Fitting a nanobody to a PaaI family thioesterase

A surface made of greasy side chains and exposed backbone poses two chemical problems at once. A binder has to cover the nonpolar patches closely while giving the polar groups it buries new hydrogen-bond partners. The site here, on a PaaI family thioesterase from a Rhodocyclaceae bacterium, has both features, and the binder is a nanobody of 113 residues. Every structure and binding outcome described here is predicted by computer, and none is measured in a lab.

The target sequence: MHLIRASMPVIEHGRTEIHVPHWDGVEQQHGFVHGGVVGMIADSAAGYAAMTVVPATASVLTVEYKMNLVAPADGEKLIARGSVLRPGRTLIVTRAEVFAVTDTRETLCALMQQTIMVMHGKAEK

The starting nanobody: QVQLVESGGGLVQPGRSLRLSCAASGYTLSNHPTAWYRQAPGKQRELVASILPGGITIYADSVKGRFTISRDNGKNTVYLQMNSLKPEDTAVYYCNVGYGAYWGQGTQVTVSS

Modelled complex:
Amino acid sequence: MHLIRASMPVIEHGRTEIHVPHWDGVEQQHGFVHGGVVGMIADSAAGYAAMTVVPATASVLTVEYKMNLVAPADGEKLIARGSVLRPGRTLIVTRAEVFAVTDTRETLCALMQQTIMVMHGKAEK
Amino acid sequence: QVQLVESGGGLVQPGRSLRLSCAASGYTLSNHPTAWYRQAPGKQRELVASILPGGITIYADSVKGRFTISRDNGKNTVYLQMNSLKPEDTAVYYCNVGYGAYWGQGTQVTVSS
């Protein structure tokens, strides 16, 4: 697998964005980006968003998720937007939305909702 | 039992390079997101770089182009190559797997004249 270098230009309380730049022709058959990449960046955007709302000594574990692939990932760039829908001490609900970008137009290509369990560290409990 | 051991920190002058290593036991790094975080005194820890299963790498904007995360699956080790270091990079650097599931104890990086 070729190395993909993405960036996370937005890391805020309960919100992240991962930007995957244009790829050379490996994923350009019919203009589609590989579906595995879409799932991975959605999961990462949601997971790191959850990390922004937990104590520094805590961790998060995805206990369930559902992903809907709603359009081809047909664009020059992907943006995954992760957000915390419901913060909590024990359970966090997150959403990730993945957009395919062409010029300035964004098309939703995937939606993911996750339930994330907060694992508190020794120093906390 | 999972253990993560960071090494490679130290005191360096601005503009120099360091390579951090994170060796894991009891946990297979290639199956999970693995990341480097850093925490400067008086500040919250922040994500620096992540490497996902399948090899996608993700970088915070503040280190993009200067830092490179990589993984050696045969050694079950993740690296952070830090080039063009700045005083603002001074922090304790922590290896993390599984979105915070396991943390190392940290290695100090100090960038100072």
């Amino acid at each position: 697998m070729h190395l993909i270098r993405a960036s996370m230009p937005v890391i805020e309380h309960g919100r992240t964005e991962i930007h995957v730049p244009h790829w050379d022709g490996v994923e350009q058959q019919h203009g589609f980006v590989h579906g595995g990449v879409v799932g991975m960046i959605a999961d990462s955007a949601a997971g790191y968003a959850a990390m922004t709302v937990v104590p520094a000594t805590a961790s998060v574990l995805t206990v369930e998720y559902k992903m809907n692939l709603v359009a081809p990932a047909d664009g020059e760039k992907l943006i995954a937007r992760g957000s915390v829908l419901r913060p909590g001490r024990t359970l966090i609900v997150t959403r990730a939305e993945v957009f395919a970008v062409t010029d300035t137009r964004e098309t939703l290509c995937a939606l993911m909702q996750q339930t994330i369990m907060v694992m508190h560290g020794k120093a906390e409990k | 039992q999972v253990q993560l051991v960071e090494s490679g920190g130290g005191l360096v002058q601005p503009g120099r390079s360091l390579r951090l290593s994170c060796a894991a036991s009891g946990y297979t790094l290639s199956n999970h997101p693995t990341a480097w975080y850093r925490q400067a005194p008086g500040k919250q820890r922040e994500l620096v770089a992540s490497i996902l299963p399948g090899g996608i790498t993700i970088y915070a904007d503040s280190v993009k182009g200067r830092f490179t995360i990589s993984r050696d699956n045969g050694k079950n080790t993740v690296y952070l190559q830090m080039n063009s270091l700045k005083p603002e990079d001074t922090a304790v650097y922590y290896c993390n797997v599984g979105y915070g599931a396991y943390w190392g104890q940290g290695t100090q990086v100090t960038v100072s004249s």

Residues are numbered sequentially along each chain, without an antibody numbering scheme. In the starting model, the binder's CDR2 loop pairs backbone to backbone with the target's N-terminal stretch, from I4 to M8. In CDR3, the binder's Y99 lies against a target helix carrying D43, S44, G47, Y48 and M51, and several framework residues also rest on that Y48. Each mutant is compared with the reference, the best design so far, which to begin with is this one.

S50P+G55H+A101M comes out ahead in the prediction and becomes the reference. In CDR2, proline 50 gives up serine's hydrogen bond to the target's Y48 but still packs against the ring. Glycine 55 only grazed the target, whereas histidine rests on its M1 and L3 and makes a backbone hydrogen bond with its I4. In CDR3, position 101 trades a faint contact with the target's S59 for a backbone hydrogen bond to its K122. Elsewhere, the binder's I58 gains contact with target A6 and S7, its A35 and Y37 leave Y48, and its Y99 stops packing on S44. A better-seated CDR2 may explain the gain, but this comparison cannot divide the credit.

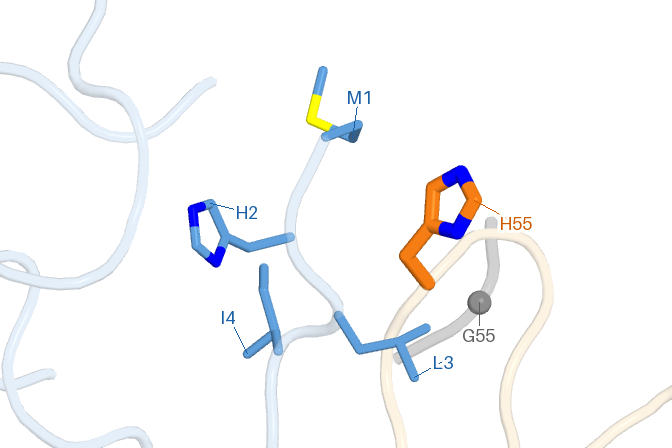
G55H beside target M1, H2, L3 and I4, with the old side chain gray, the new one orange and the target's residues blue. Each close-up shows one of several predicted models, with close polar atoms joined by dashes; the text counts only contacts that most of the models share.

Y99E falls far behind in the prediction, with no dependable model of the complex. The reference's tyrosine hydrogen-bonds to the target's D43, packs against G47, Y48, M51 and V60, and pairs with the backbone of V60. Glutamate would put a negative charge into mostly nonpolar surroundings, near an aspartate.

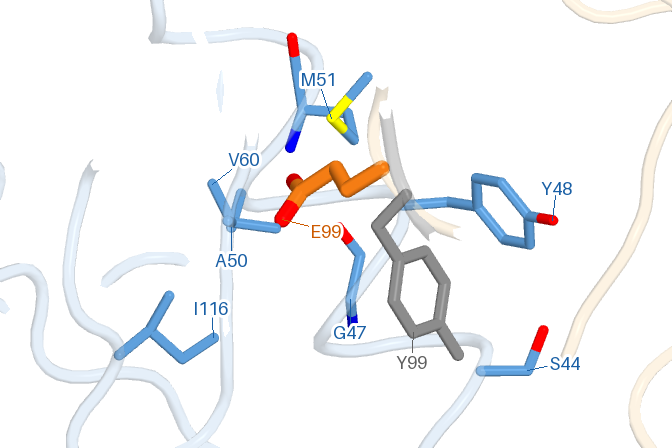
Y99E laid onto the reference pose, near target S44, G47, Y48, M51 and V60.

G100A also lands far behind, and its placement on the target is uncertain. This CDR3 glycine only brushes the target's M51, S59 and K122. Perhaps there is no room for a methyl group, or the loop needs a bend that glycine makes most easily.

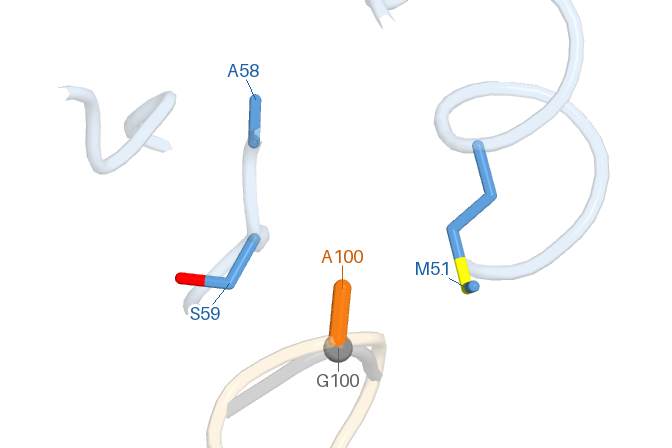
G100A with target M51, A58 and S59.

With Y59F, the prediction drops far behind and gives no reliable binding mode. This CDR2 residue hydrogen-bonds to the target's A6 and M8 through its backbone, which phenylalanine could do equally well. Those contacts do not explain why losing a hydroxyl costs so much.

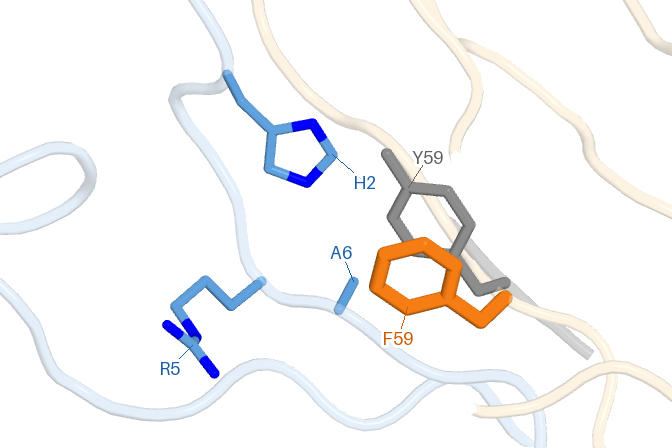
Y59F with target H2, R5 and A6.

Y102T comes out far behind, without a convincing docked structure. The tyrosine, in CDR3, has only a glancing contact with the target's K122, so any role it has may lie in supporting the binder's own loop.

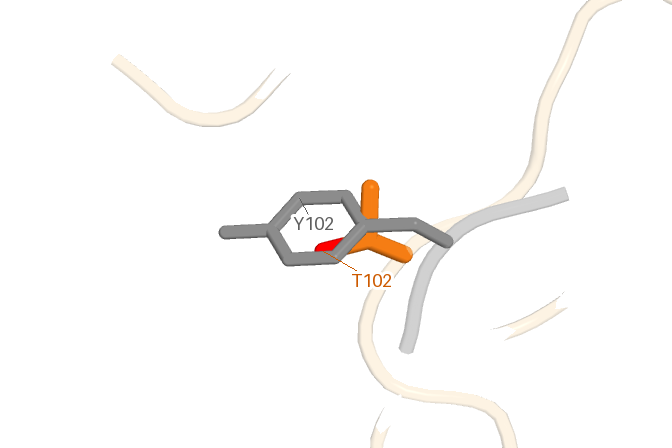
Y102T, with no target residue close enough to be drawn.

G100V trails the reference by a wide margin, and the complex is again unresolved. Valine is bulkier than alanine and restricts the backbone more, so it would worsen either crowding near the target's M51 and S59 or strain in the loop.

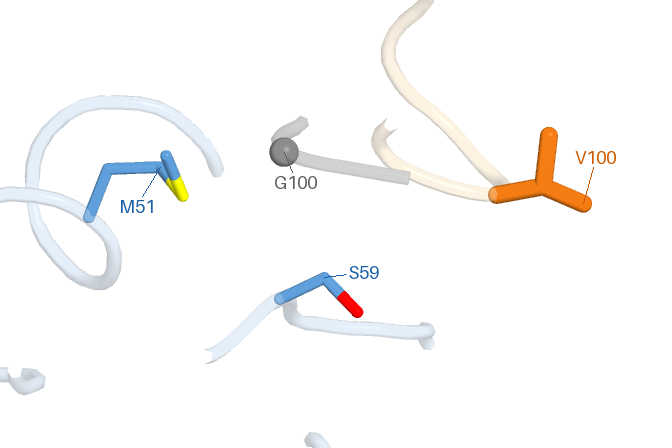
G100V laid onto the reference pose, beside target M51 and S59.

For Y99I, the prediction is far behind, with no trustworthy pose. Isoleucine is nonpolar, but it is short, branched and unable to hydrogen-bond to the target's D43 through its side chain. Greasiness alone apparently cannot replace a long, flat ring against this helix.

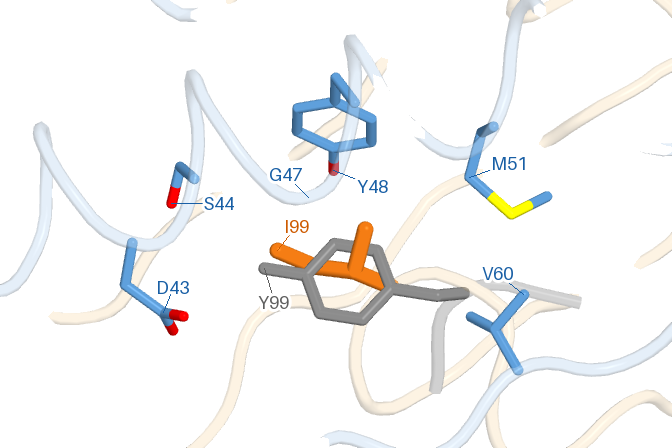
Y99I among target D43, S44, G47, Y48, M51 and V60.

I56V+Y59N+G100A finishes far behind and cannot be placed with confidence. Valine shortens a CDR2 side chain that packs on the target's I4, V37 and M40, and asparagine removes the ring at binder position 59. Since G100A does as badly alone, little can be learned about the other two changes.

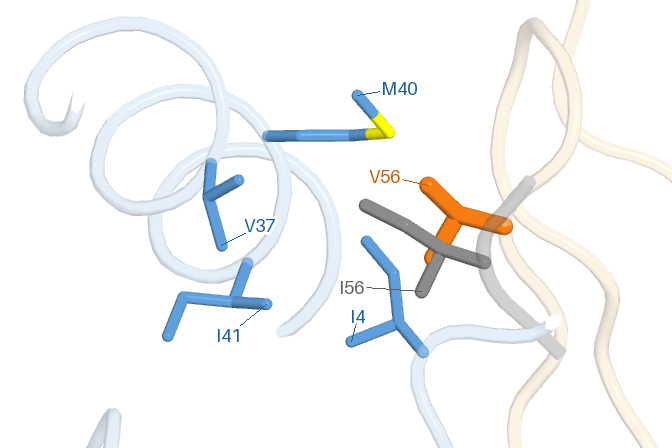
I56V with target I4, V37, M40 and I41.

H55D+Y99F+M101S comes out far behind in the prediction, leaving no firm interface to inspect. Aspartate brings a charge to the target's nonpolar M1 and L3, phenylalanine lacks the hydroxyl that reached D43, and serine shortens the residue whose backbone met K122. Any of these could be responsible.

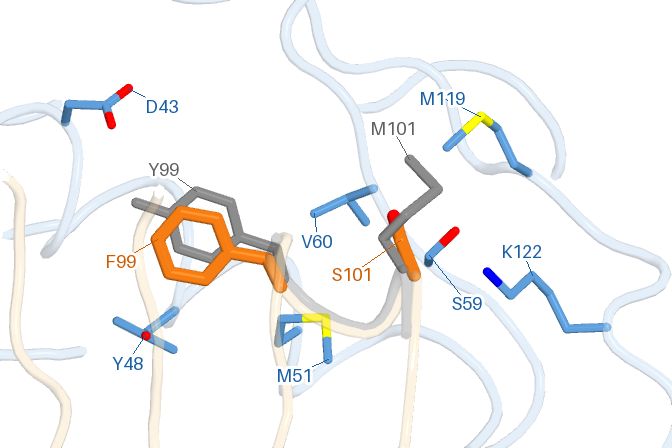
Y99F and M101S laid onto the reference pose, with target D43, Y48, M51, S59, V60 and K122.

H55V ends up far behind, with its binding geometry in doubt. Valine might seem a good match for the target's M1 and L3, but branching so near the backbone could disturb the CDR2 turn and its hydrogen bond to the target's I4.

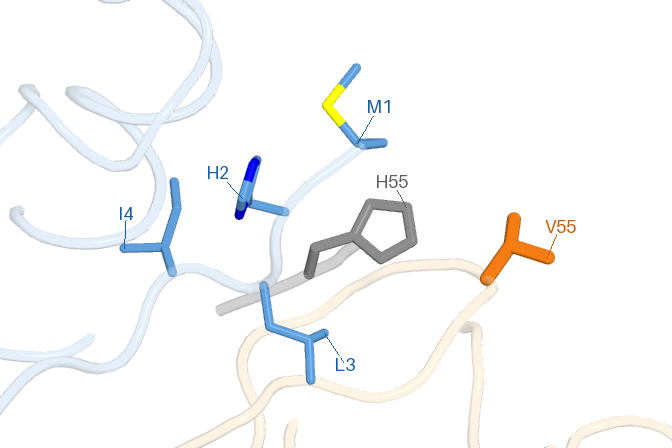
H55V laid onto the reference pose, next to target M1, H2, L3 and I4.

Y102I puts the design far behind, with no settled complex. Like threonine, isoleucine replaces the ring with a branched side chain. The faint contact with the target's K122 explains neither result.

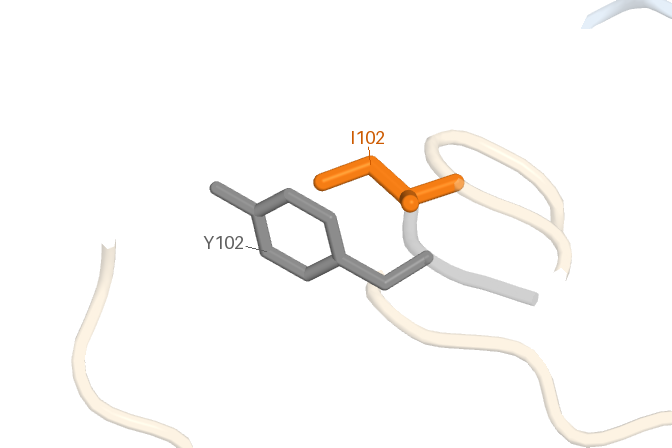
Y102I, with no target residue near enough to appear.

The prediction places H55Y far behind and finds no clear way to dock it. Tyrosine keeps a ring where histidine packed on the target's M1 and L3, but a larger one. Taken with valine, this suggests that the position is particular about size and shape.

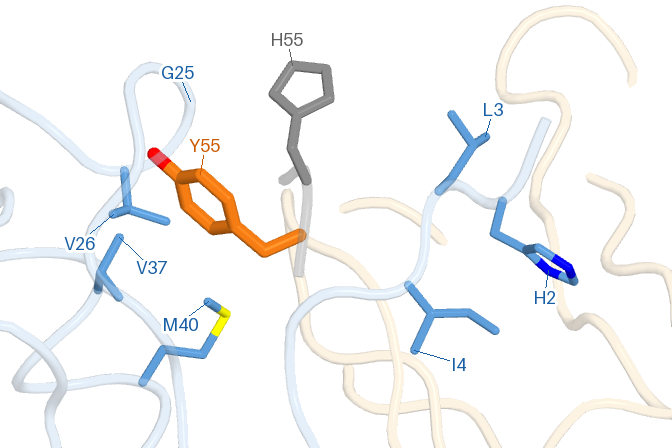
H55Y with target H2, L3, I4, V37 and M40.

L52I+Y59P+G100D is far behind, and its pose is unreliable. Isoleucine reshapes a CDR2 contact with the target's M40 and S44. Proline lacks the amide hydrogen that position 59 can offer the target's backbone, and aspartate replaces a glycine that has already resisted two substitutions. Their effects cannot be separated.

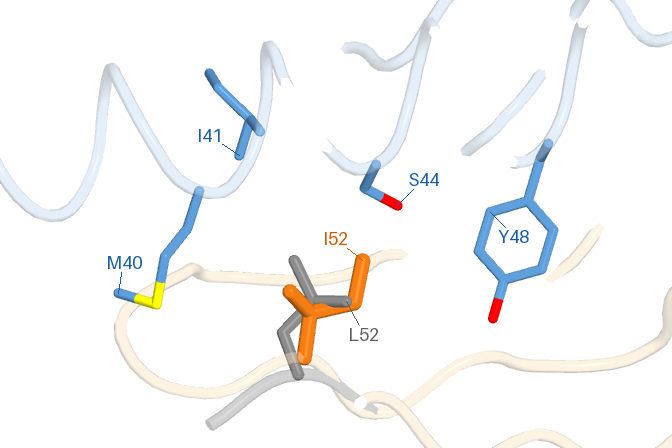
L52I laid onto the reference pose, with target M40, I41, S44 and Y48.

P50L+I58N+Y99Q slips far behind in the prediction, with no credible arrangement of the chains. Leucine adds bulk at the target's Y48, asparagine makes a polar residue of the isoleucine packed on target A6, S7, M8 and I18, and glutamine removes the ring at position 99. Lost nonpolar packing is a plausible cause, though no single change can be blamed.

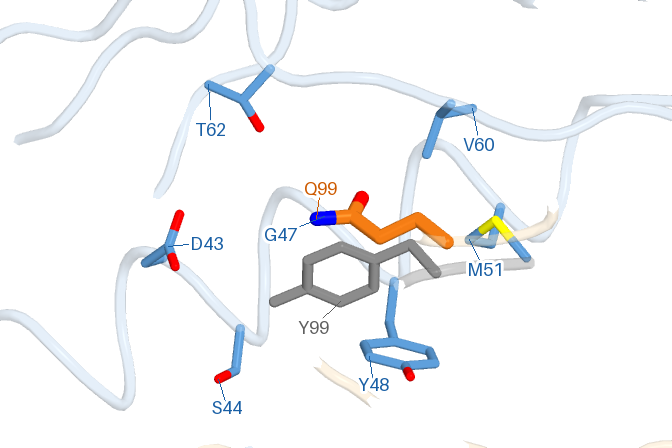
Y99Q among target D43, S44, G47, Y48, M51 and V60.

P50F comes out far behind, without a well-defined complex. Proline fits compactly against the target's Y48, and a phenyl ring may simply be too large for that space.

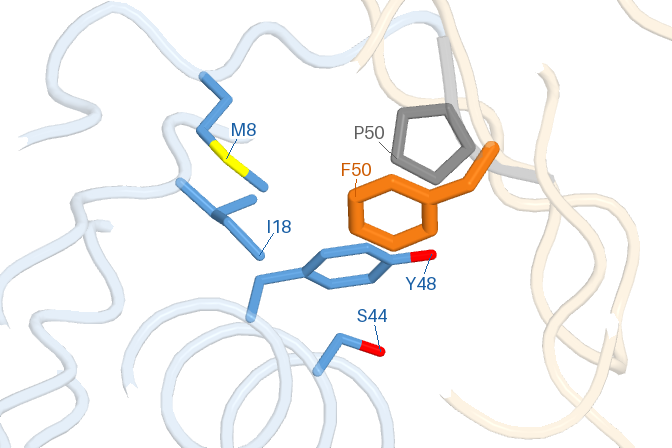
P50F with target M8, I18, S44 and Y48.

M101Q moves ahead in the prediction and is carried forward as the reference. The backbone hydrogen bond to the target's K122 disappears, and glutamine only skims its S59. The contacts offer no reason for the gain, though a polar side chain may suit this lightly engaged spot better than methionine.

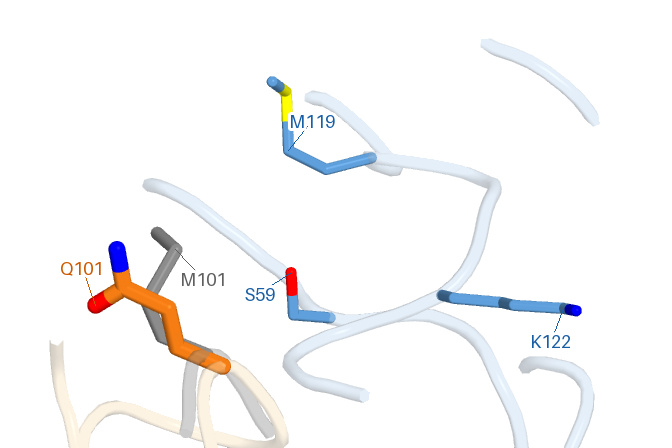
M101Q with target S59, M119 and K122.

P50S drops far behind the new reference, and its placement becomes uncertain. This restores the starting serine, which once hydrogen-bonded to the target's Y48, so the proline matters in this background. With both a larger and a more polar replacement faring poorly, its compact nonpolar ring or its rigid backbone seems the likely asset.

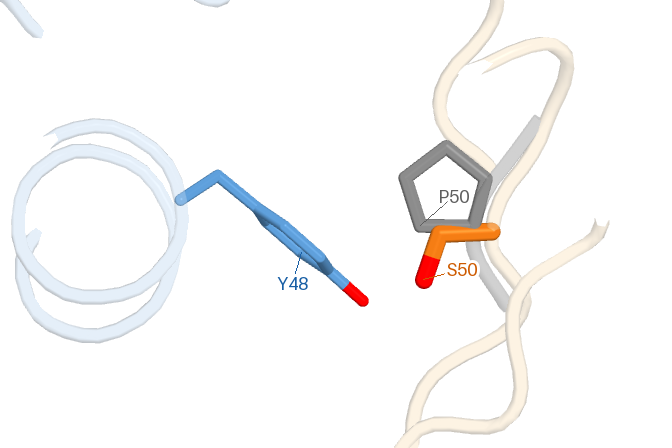
P50S laid onto the reference pose, beside target Y48.

P33V comes out ahead in the prediction and takes over as the reference. Proline and valine at this CDR1 position both make only marginal contact with the target's Y48, and the binder's Y99 loses its hydrogen bond to the target's D43. The contacts leave the gain unexplained, although removing a proline could let CDR1 settle differently.

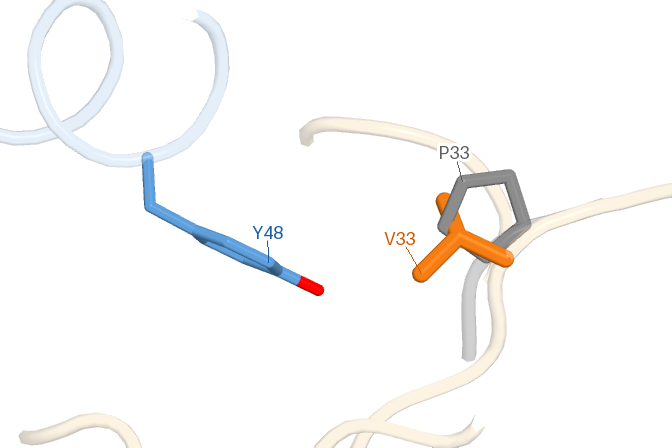
P33V beside target Y48.

That mutant is the best design overall. It carries P33V+S50P+G55H+A101Q relative to the start, comes out far ahead of it in the prediction, and has a confidently modelled interface.

The final sequence: QVQLVESGGGLVQPGRSLRLSCAASGYTLSNHVTAWYRQAPGKQRELVAPILPGHITIYADSVKGRFTISRDNGKNTVYLQMNSLKPEDTAVYYCNVGYGQYWGQGTQVTVSS

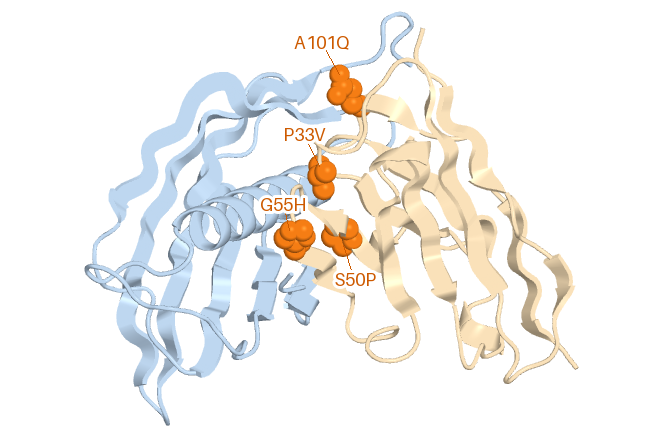
The whole final complex, with the target pale blue, the binder pale orange and the side chains that differ from the start as orange spheres.

For this target, the predictions favor a CDR2 that pairs with the backbone of I4, A6 and M8, through the binder's H55, T57 and Y59. Around it they favor nonpolar packing: binder I56 on target I4, V37 and M40, binder I58 on M8 and I18, binder L52 and P53 on M40, and binder L47 and a compact P50 on Y48. These CDR2 and framework contacts are supported at the edges by the binder's R45, D61 and K64.

In CDR3 they favor tyrosine at 99, lying against the target's G47, Y48, M51 and V60. Its hydrogen bond is to the target's S44 in the final model, so the one to D43 appears dispensable. They also favor glycine at binder position 100, glutamine over methionine at 101, and valine over proline at 33. The changes they disfavor are a charged or branched residue at 99, a side chain at 100, a bulky or polar residue at 50, and the tested replacements for H55, Y59 and Y102, even those that look conservative or seem remote from the target.